The target was a PAS domain-containing protein from Rhabditida.

Target sequence: MPVVKRGLVAPQNTFLENVIRRCNNSDTSFILANAQIVEYPIVYCNDGFAKMVGYSRAEIMQKPCSLSFMHADYSGPEAVRKIQNALDMCQHEQTEIGLRKKNRSLLWLLVHIAPIKNDRNQVVLYLCQFRDITPLKQPLDDENNKDKDALISFVL

Starting minibinder sequence: SRAASELRVQLRVARNLIALFTQKAKESGGEESEMNKQHAAFFREKYQELLALQARLKAAGGDEDKAEEIVKEAQQVIIYMLIEYYLFAQ

Predicted starting complex, target first:
Amino acid sequence: MPVVKRGLVAPQNTFLENVIRRCNNSDTSFILANAQIVEYPIVYCNDGFAKMVGYSRAEIMQKPCSLSFMHADYSGPEAVRKIQNALDMCQHEQTEIGLRKKNRSLLWLLVHIAPIKNDRNQVVLYLCQFRDITPLKQPLDDENNKDKDALISFVL
Amino acid sequence: SRAASELRVQLRVARNLIALFTQKAKESGGEESEMNKQHAAFFREKYQELLALQARLKAAGGDEDKAEEIVKEAQQVIIYMLIEYYLFAQ
């Protein structure tokens, strides 16, 4: 195999390049997790994620990317199962889940899980992207469900 | 200060990765050794980029807009280091 100058080449994964370009967007919230270690520990979280959940980056690092440390009674066993299955089966997933912030307030997330493969077709990372949809989960004091359609247009 | 703390952490990560792949290159031979040298060189380059950001932060003298820009650039550097480590150097 010829010597490859990977250190001189931009990332080859277009999806990862899009994530990198979005790093300058203060509205983004994401984590990267090691897909090859049990419970898929978080190896990176951006400032937007830490601010959103109310934990420091130091408190978030190495926690399960399933965010099980934030589960609450209202998280719903179906959403928990979907997330865990996607991680265990190395699959893309999108789902909504209710979580508890560090200050114990309610946090609803739209979660996108994307497996990331190395050159040997092995899943080595999970990219998990999050959007805070808590305002859309408020009691129905507005016209029914208008804001949910806006979430469908949300782009990773 | 928060930006300064973040840069210190990222510099330590880069230094540890340089040391890791420098040692791997010594312990391997042939093509594998050359690839490990290339990984060490990549992390050396990122270390220099982080040092430059740290110098810019000191020169900014507490300017919040400049500090925010520097943090965004540093986040990009750390993501490139993670990609190199997990996708190409495993």
């Amino acid at each position: 195999m010829p010597v490859v100058k990977r250190g001189l080449v931009a990332p080859q994964n277009t999806f990862l390049e899009n994530v990198i370009r979005r790093c300058n967007n203060s509205d983004t919230s994401f984590i990267l997790a090691n897909a090859q270690i049990v419970e898929y520990p978080i190896v990176y979280c951006n400032d937007g994620f830490a601010k959103m959940v109310g934990y420091s980056r130091a408190e978030i690092m190495q926690k399960p990317c399933s965010l099980s440390f934030m589960h609450a009674d209202y998280s719903g066993p179906e959403a928990v199962r979907k997330i865990q299955n996607a991680l265990d089966m190395c699959q893309h997933e999108q789902t909504e889940i209710g979580l508890r912030k560090k200050n114990r307030s309610l946090l609803w997330l739209l979660v996108h899980i994307a497996p990331i493969k190395n050159d040997r077709n092995q899943v080595v990372l999970y990219l998990c992207q999050f959007r805070d949809i808590t305002p859309l989960k408020q009691p129905l004091d507005d016209e029914n469900n208008k804001d949910k359609d806006a979430l469908i247009s949300f782009v990773l | 200060s928060r930006a300064a703390s973040e840069l210190r952490v990222q510099l330590r990560v880069a230094r540890n990765l340089i040391a890791l792949f420098t040692q791997k290159a010594k312990e391997s031979g042939g093509e594998e050794s050359e690839m490990n040298k290339q990984h060490a060189a990549f992390f050396r380059e990122k270390y220099q980029e982080l040092l430059a950001l740290q110098a810019r932060l000191k020169a900014a003298g507490g300017d919040e807009d400049k500090a925010e820009e520097i943090v965004k650039e540093a986040q990009q550097v750390i993501i490139y280091m993670l990609i190199e480590y997990y996708l190409f150097a495993q």

All structures and binding outcomes described here were computed rather than measured.

The first variant changed E to I at position 6, in the binder's first helix, where the glutamate had formed a salt bridge with target R57. Predicted binding was greatly reduced, and the starting design remained the parent. The complex could not be modelled reliably, so new contacts were unknown. A hydrophobic, beta-branched side chain may have been a poor match for a helical site beside a charged arginine.

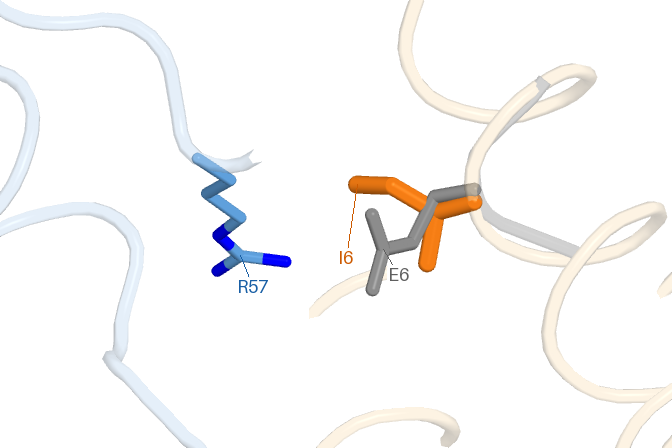
E to I at position 6 near target R57, with the variant laid onto the parent's pose, the old side chain in gray, the new one in orange and the target residue in blue. In every panel, a dashed line is a polar contact in that particular model; the description keeps to bonds found in a majority of the models.

The next replacement was L to M at position 87, in the third helix, where the leucine had rested against target strand residues I116, V124 and L125. This variant underperformed in silico and was set aside. Its placement on the target was uncertain, although flexible methionine might have fitted a hydrophobic surface less snugly than branched leucine.

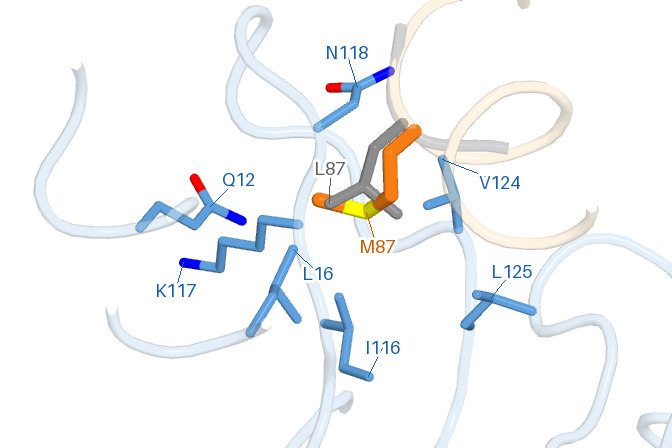
L to M at position 87, with target residues including I116, V124 and L125.

Also in the third helix, I to E at position 78 altered a residue that lay against target Y44. Predicted binding was greatly improved, and the variant became the parent. The glutamate still touched Y44 and added a salt bridge with target R57, while binder L87 exchanged target V124 and L125 for L16. Glutamate probably suited this site because its methylene groups could meet the aromatic ring while its carboxylate paired with the arginine.

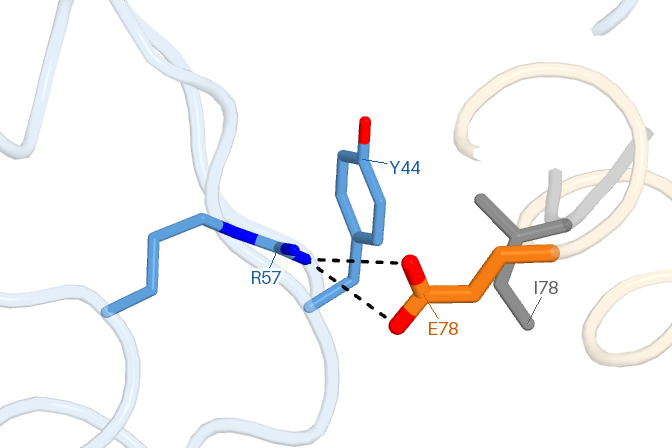
I to E at position 78, with target Y44 and R57.

In the second helix, F to D at position 42 replaced a residue with no persistent target contact. Predicted binding was essentially unchanged, so the parent was kept. The aspartate found no steady partner either, but the binder shifted: its Y80 reached target L16, its I83 reached target V19 and L32, and its L82 left target Y44. These changes may have roughly cancelled.

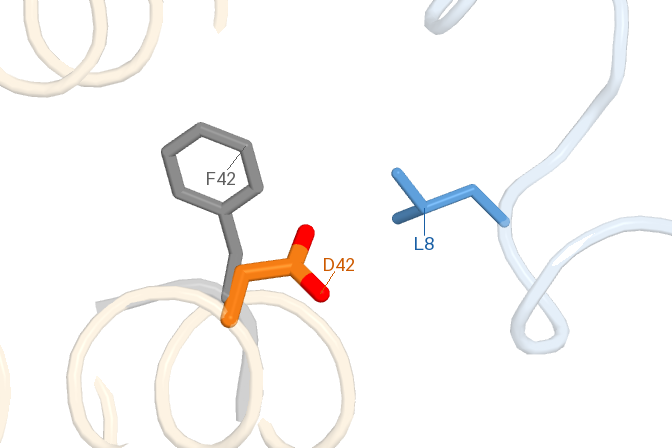
F to D at position 42 near target L8, with the parent laid onto the variant's pose.

The following variant carried E to Y at position 84, where the third-helix glutamate had only grazed target R6. The replacement was computed to be favorable and was carried forward. The tyrosine lay against target L8, and the binder settled into a different pose, its Y80 touching target L16 and hydrogen bonding to target E17. The added contact apparently outweighed the separation of binder L82 from target Y44 and the approach of binder R2 to the similarly charged target R57.

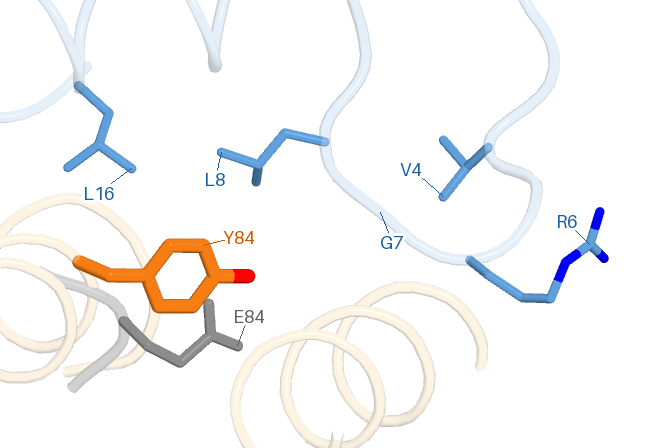
E to Y at position 84, with target residues including R6, L8 and L16.

Near the end of the third helix, F to S at position 88 replaced a ring that had leaned on target Q12 and F15. This was expected to reduce affinity sharply, and the parent was retained. The serine only brushed Q12, although binder L87 gained contact with target N118 and binder R2 moved away from target R57. Being small and a poor helix former, serine may have both uncovered the target surface and loosened the end of the helix.

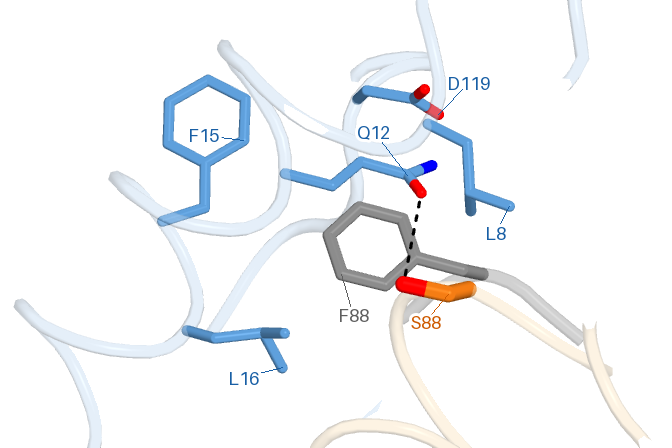
F to S at position 88, with target residues including Q12, F15 and L16.

Two replacements then came together: A to L at position 41, a second-helix site with no lasting target contact, and F to L at position 88, again removing the ring from target Q12 and F15. The pair was computed to be strongly unfavorable and was dropped. Binder L41 made no steady contact, and L88 kept Q12 but lost F15. New contacts from binder L82 and L87 evidently did not compensate. Either lost packing at 88 or extra bulk at 41 could have been responsible.

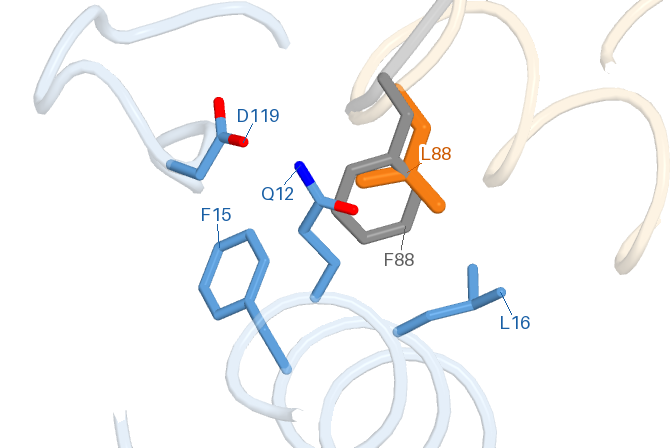
F to L at position 88, with target Q12, F15, L16 and D119.

Another variant combined E to Q at position 78 with Y to I at position 86, both in the third helix. The glutamate had engaged target Y44 and R57, and the tyrosine had covered target N34, V124 and L125. Predicted binding was greatly reduced, and neither replacement was kept. No dependable pose emerged. Glutamine cannot form a salt bridge and isoleucine lacks a broad ring, so either or both might have contributed.

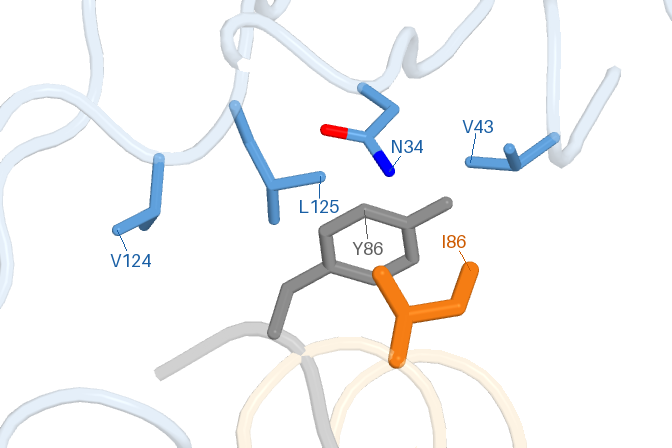
Y to I at position 86, with target N34, V43, V124 and L125.

Next, Y to F at position 80 was paired with F to L at position 88. Binder Y80, in the third helix, had lain along target L16, E17 and I20 and hydrogen bonded to E17, while F88 had touched target Q12 and F15. The variant underperformed by a wide margin in silico and was discarded. Its pose was too uncertain to assign contacts. Leucine at 88 had now appeared in two unfavorable pairs, which cast suspicion on it without isolating its effect.

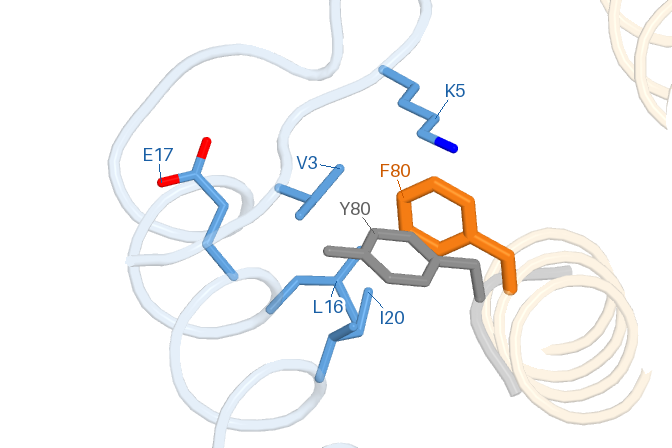
Y to F at position 80, with target residues including L16, E17 and I20.

The replacement of I to L at position 79 concerned a third-helix residue that, in this parent, touched only target Y44. It was expected to enhance affinity and was adopted. The leucine reached target I20 and F30 as well as Y44. Binder Q75 gained a backbone hydrogen bond with Y44 and contact with target R57, and binder Y86 hydrogen bonded to target N34, although L87 left target L16. Moving the side-chain branch one carbon outward probably fitted this hydrophobic patch better, and leucine also favors helices more than isoleucine does.

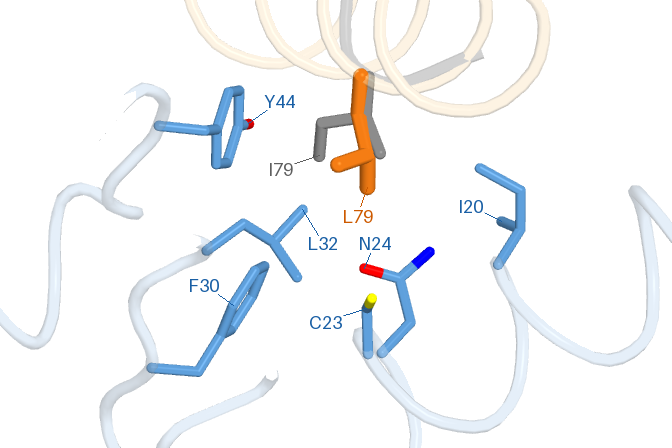
I to L at position 79, with target residues including I20, F30 and Y44.

In the new parent, Y to L at position 84 replaced a ring that now rested on target L16. The computed effect was strongly unfavorable, so the tyrosine stayed. Leucine still touched L16, but the binder moved. Its L79, V43-facing neighbor Y86 aside, was not alone in gaining contact, as L82 met target Y44, yet its E6 lost the salt bridge to target R57 and its Q75 lost target Y44 and R57. The large ring may therefore have helped to set the orientation of the whole binder.

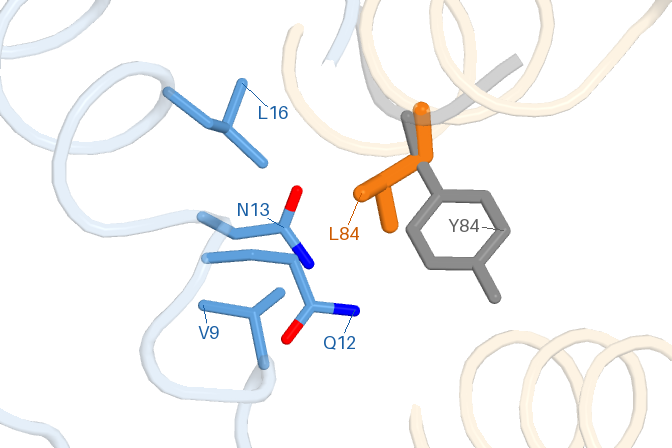
Y to L at position 84, with target V9, Q12, N13 and L16.

Changing Y to F at position 86 removed the hydroxyl from a residue that hydrogen bonded to target N34 and lay over N34, V124 and L125. Predicted binding was about the same, and the parent stood. Phenylalanine preserved the packing without the hydrogen bond, suggesting that the ring mattered more than its hydroxyl.

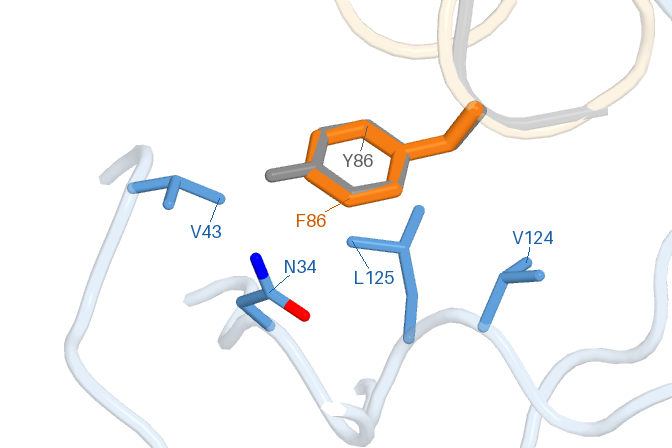
Y to F at position 86, with target N34, V43, V124 and L125.

Adjacent third-helix residues were then replaced together, L to V at position 82 and I to V at position 83. The leucine had touched target V43 and L125, and the isoleucine target L16, V19, I20 and L32. This variant outperformed the parent in silico and took its place. Binder V82 met target Y44, while V83 kept L16, V19 and I20 but lost L32. Binder L79, Y86 and L87 gained target C23, V43 and L16, respectively. Smaller side chains may have let the helix sit closer, though neither replacement could be credited alone.

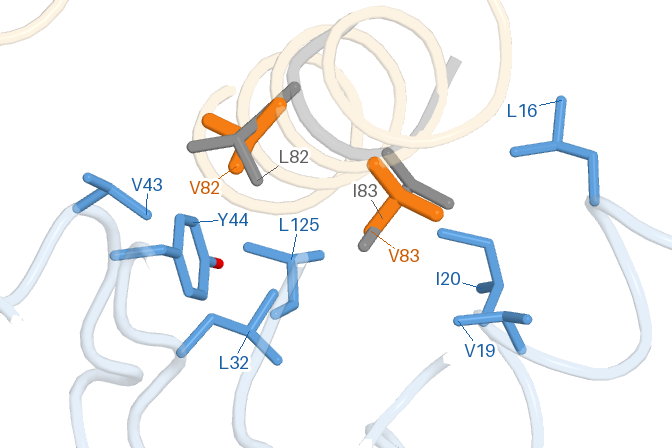
L to V at position 82 and I to V at position 83, with target residues including L16, V19, I20 and Y44.

Back in the first helix, E to D at position 6 shortened the side chain that formed a salt bridge with target R57. The replacement was computed to be roughly neutral and was not retained. Aspartate made no persistent target contact, and binder F88 lost target L16. The bridge thus seemed dispensable in this parent, where binder E78 also paired with R57. The earlier isoleucine may have been costly because it was hydrophobic, or because E78 was then absent.

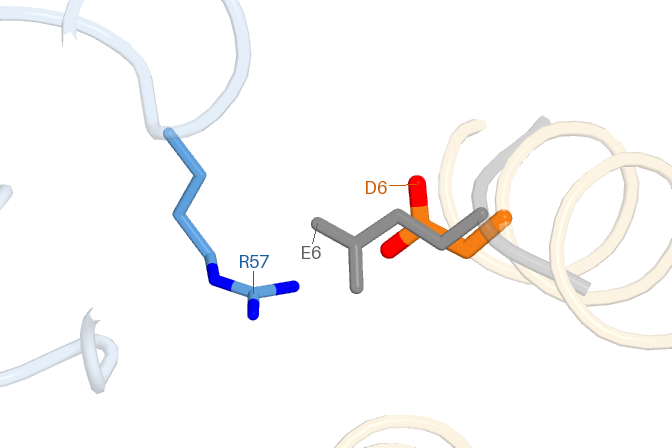
E to D at position 6, with target R57.

With F to K at position 88, a charged residue replaced one that touched target Q12, F15 and L16 and made a backbone hydrogen bond with target R6. Expected affinity changed little, and the parent was kept. Lysine merely skimmed target N13, and binder F42 lost target L16. The contacts did not explain this tolerance. Lysine's length and helical preference might have distinguished it from serine, but the parents also differed.

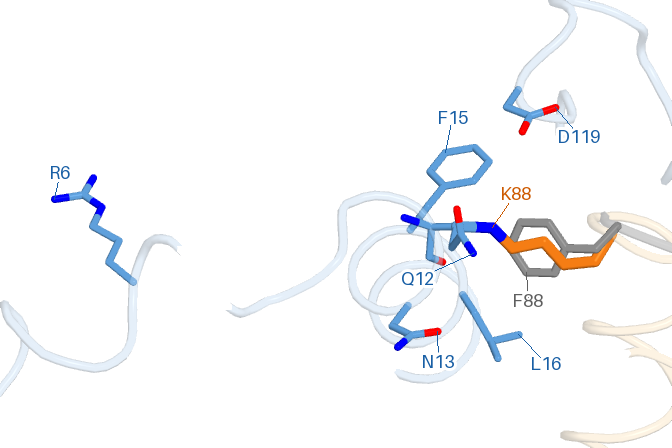
F to K at position 88, with target residues including R6, Q12, N13 and F15.

The replacement of Y to V at position 80 removed the ring lying along target L16, E17 and I20, together with the hydroxyl bonded to E17. Predicted binding was effectively unchanged, and the tyrosine was retained. Valine touched only I20, suggesting that the other interactions contributed little net benefit.

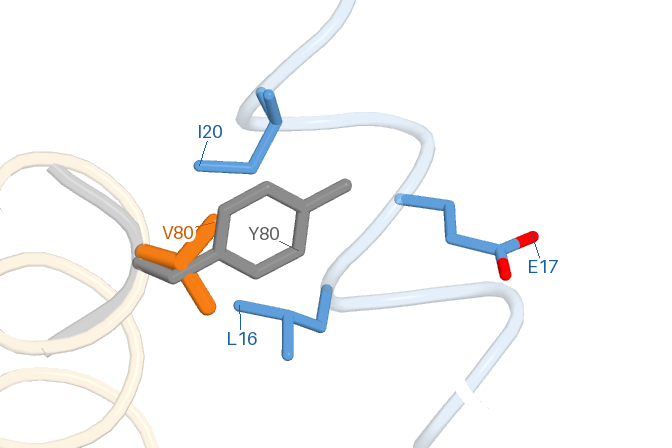
Y to V at position 80, with target L16, E17 and I20.

The best design overall carried I to E at position 78, I to L at position 79, L to V at position 82, I to V at position 83 and E to Y at position 84. Its predicted binding was greatly improved over the start, and its interface was modelled with confidence.

Final sequence: SRAASELRVQLRVARNLIALFTQKAKESGGEESEMNKQHAAFFREKYQELLALQARLKAAGGDEDKAEEIVKEAQQVELYMVVYYYLFAQ

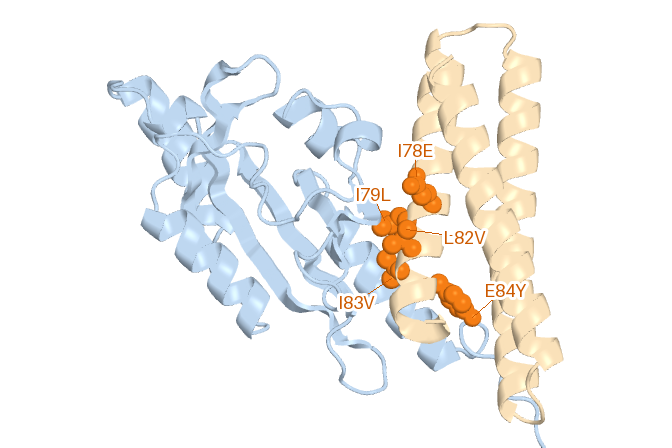
The final complex, with the target in pale blue, the binder in pale orange and side chains that differ from the start as orange spheres.

The predictions favored an interface carried by the binder's third helix. Its hydrophobic center had leucine at 79 against target I20, C23, F30 and Y44, with compact valines, tested only together, at 82 and 83. Beside these, the models preferred glutamate at 78 to meet target Y44 and R57, tyrosine at 84 near target L16, an aromatic ring at 86 over target N34, V124 and L125, and leucine at 87. Either acidic residue served at 6, and the predictions tolerated aspartate at 42, valine at 80 and lysine at 88. They disfavored isoleucine at 6, leucine at 84, methionine at 87 and serine at 88, along with both pairs containing leucine at 88 and the combined loss of the charge at 78 and the ring at 86.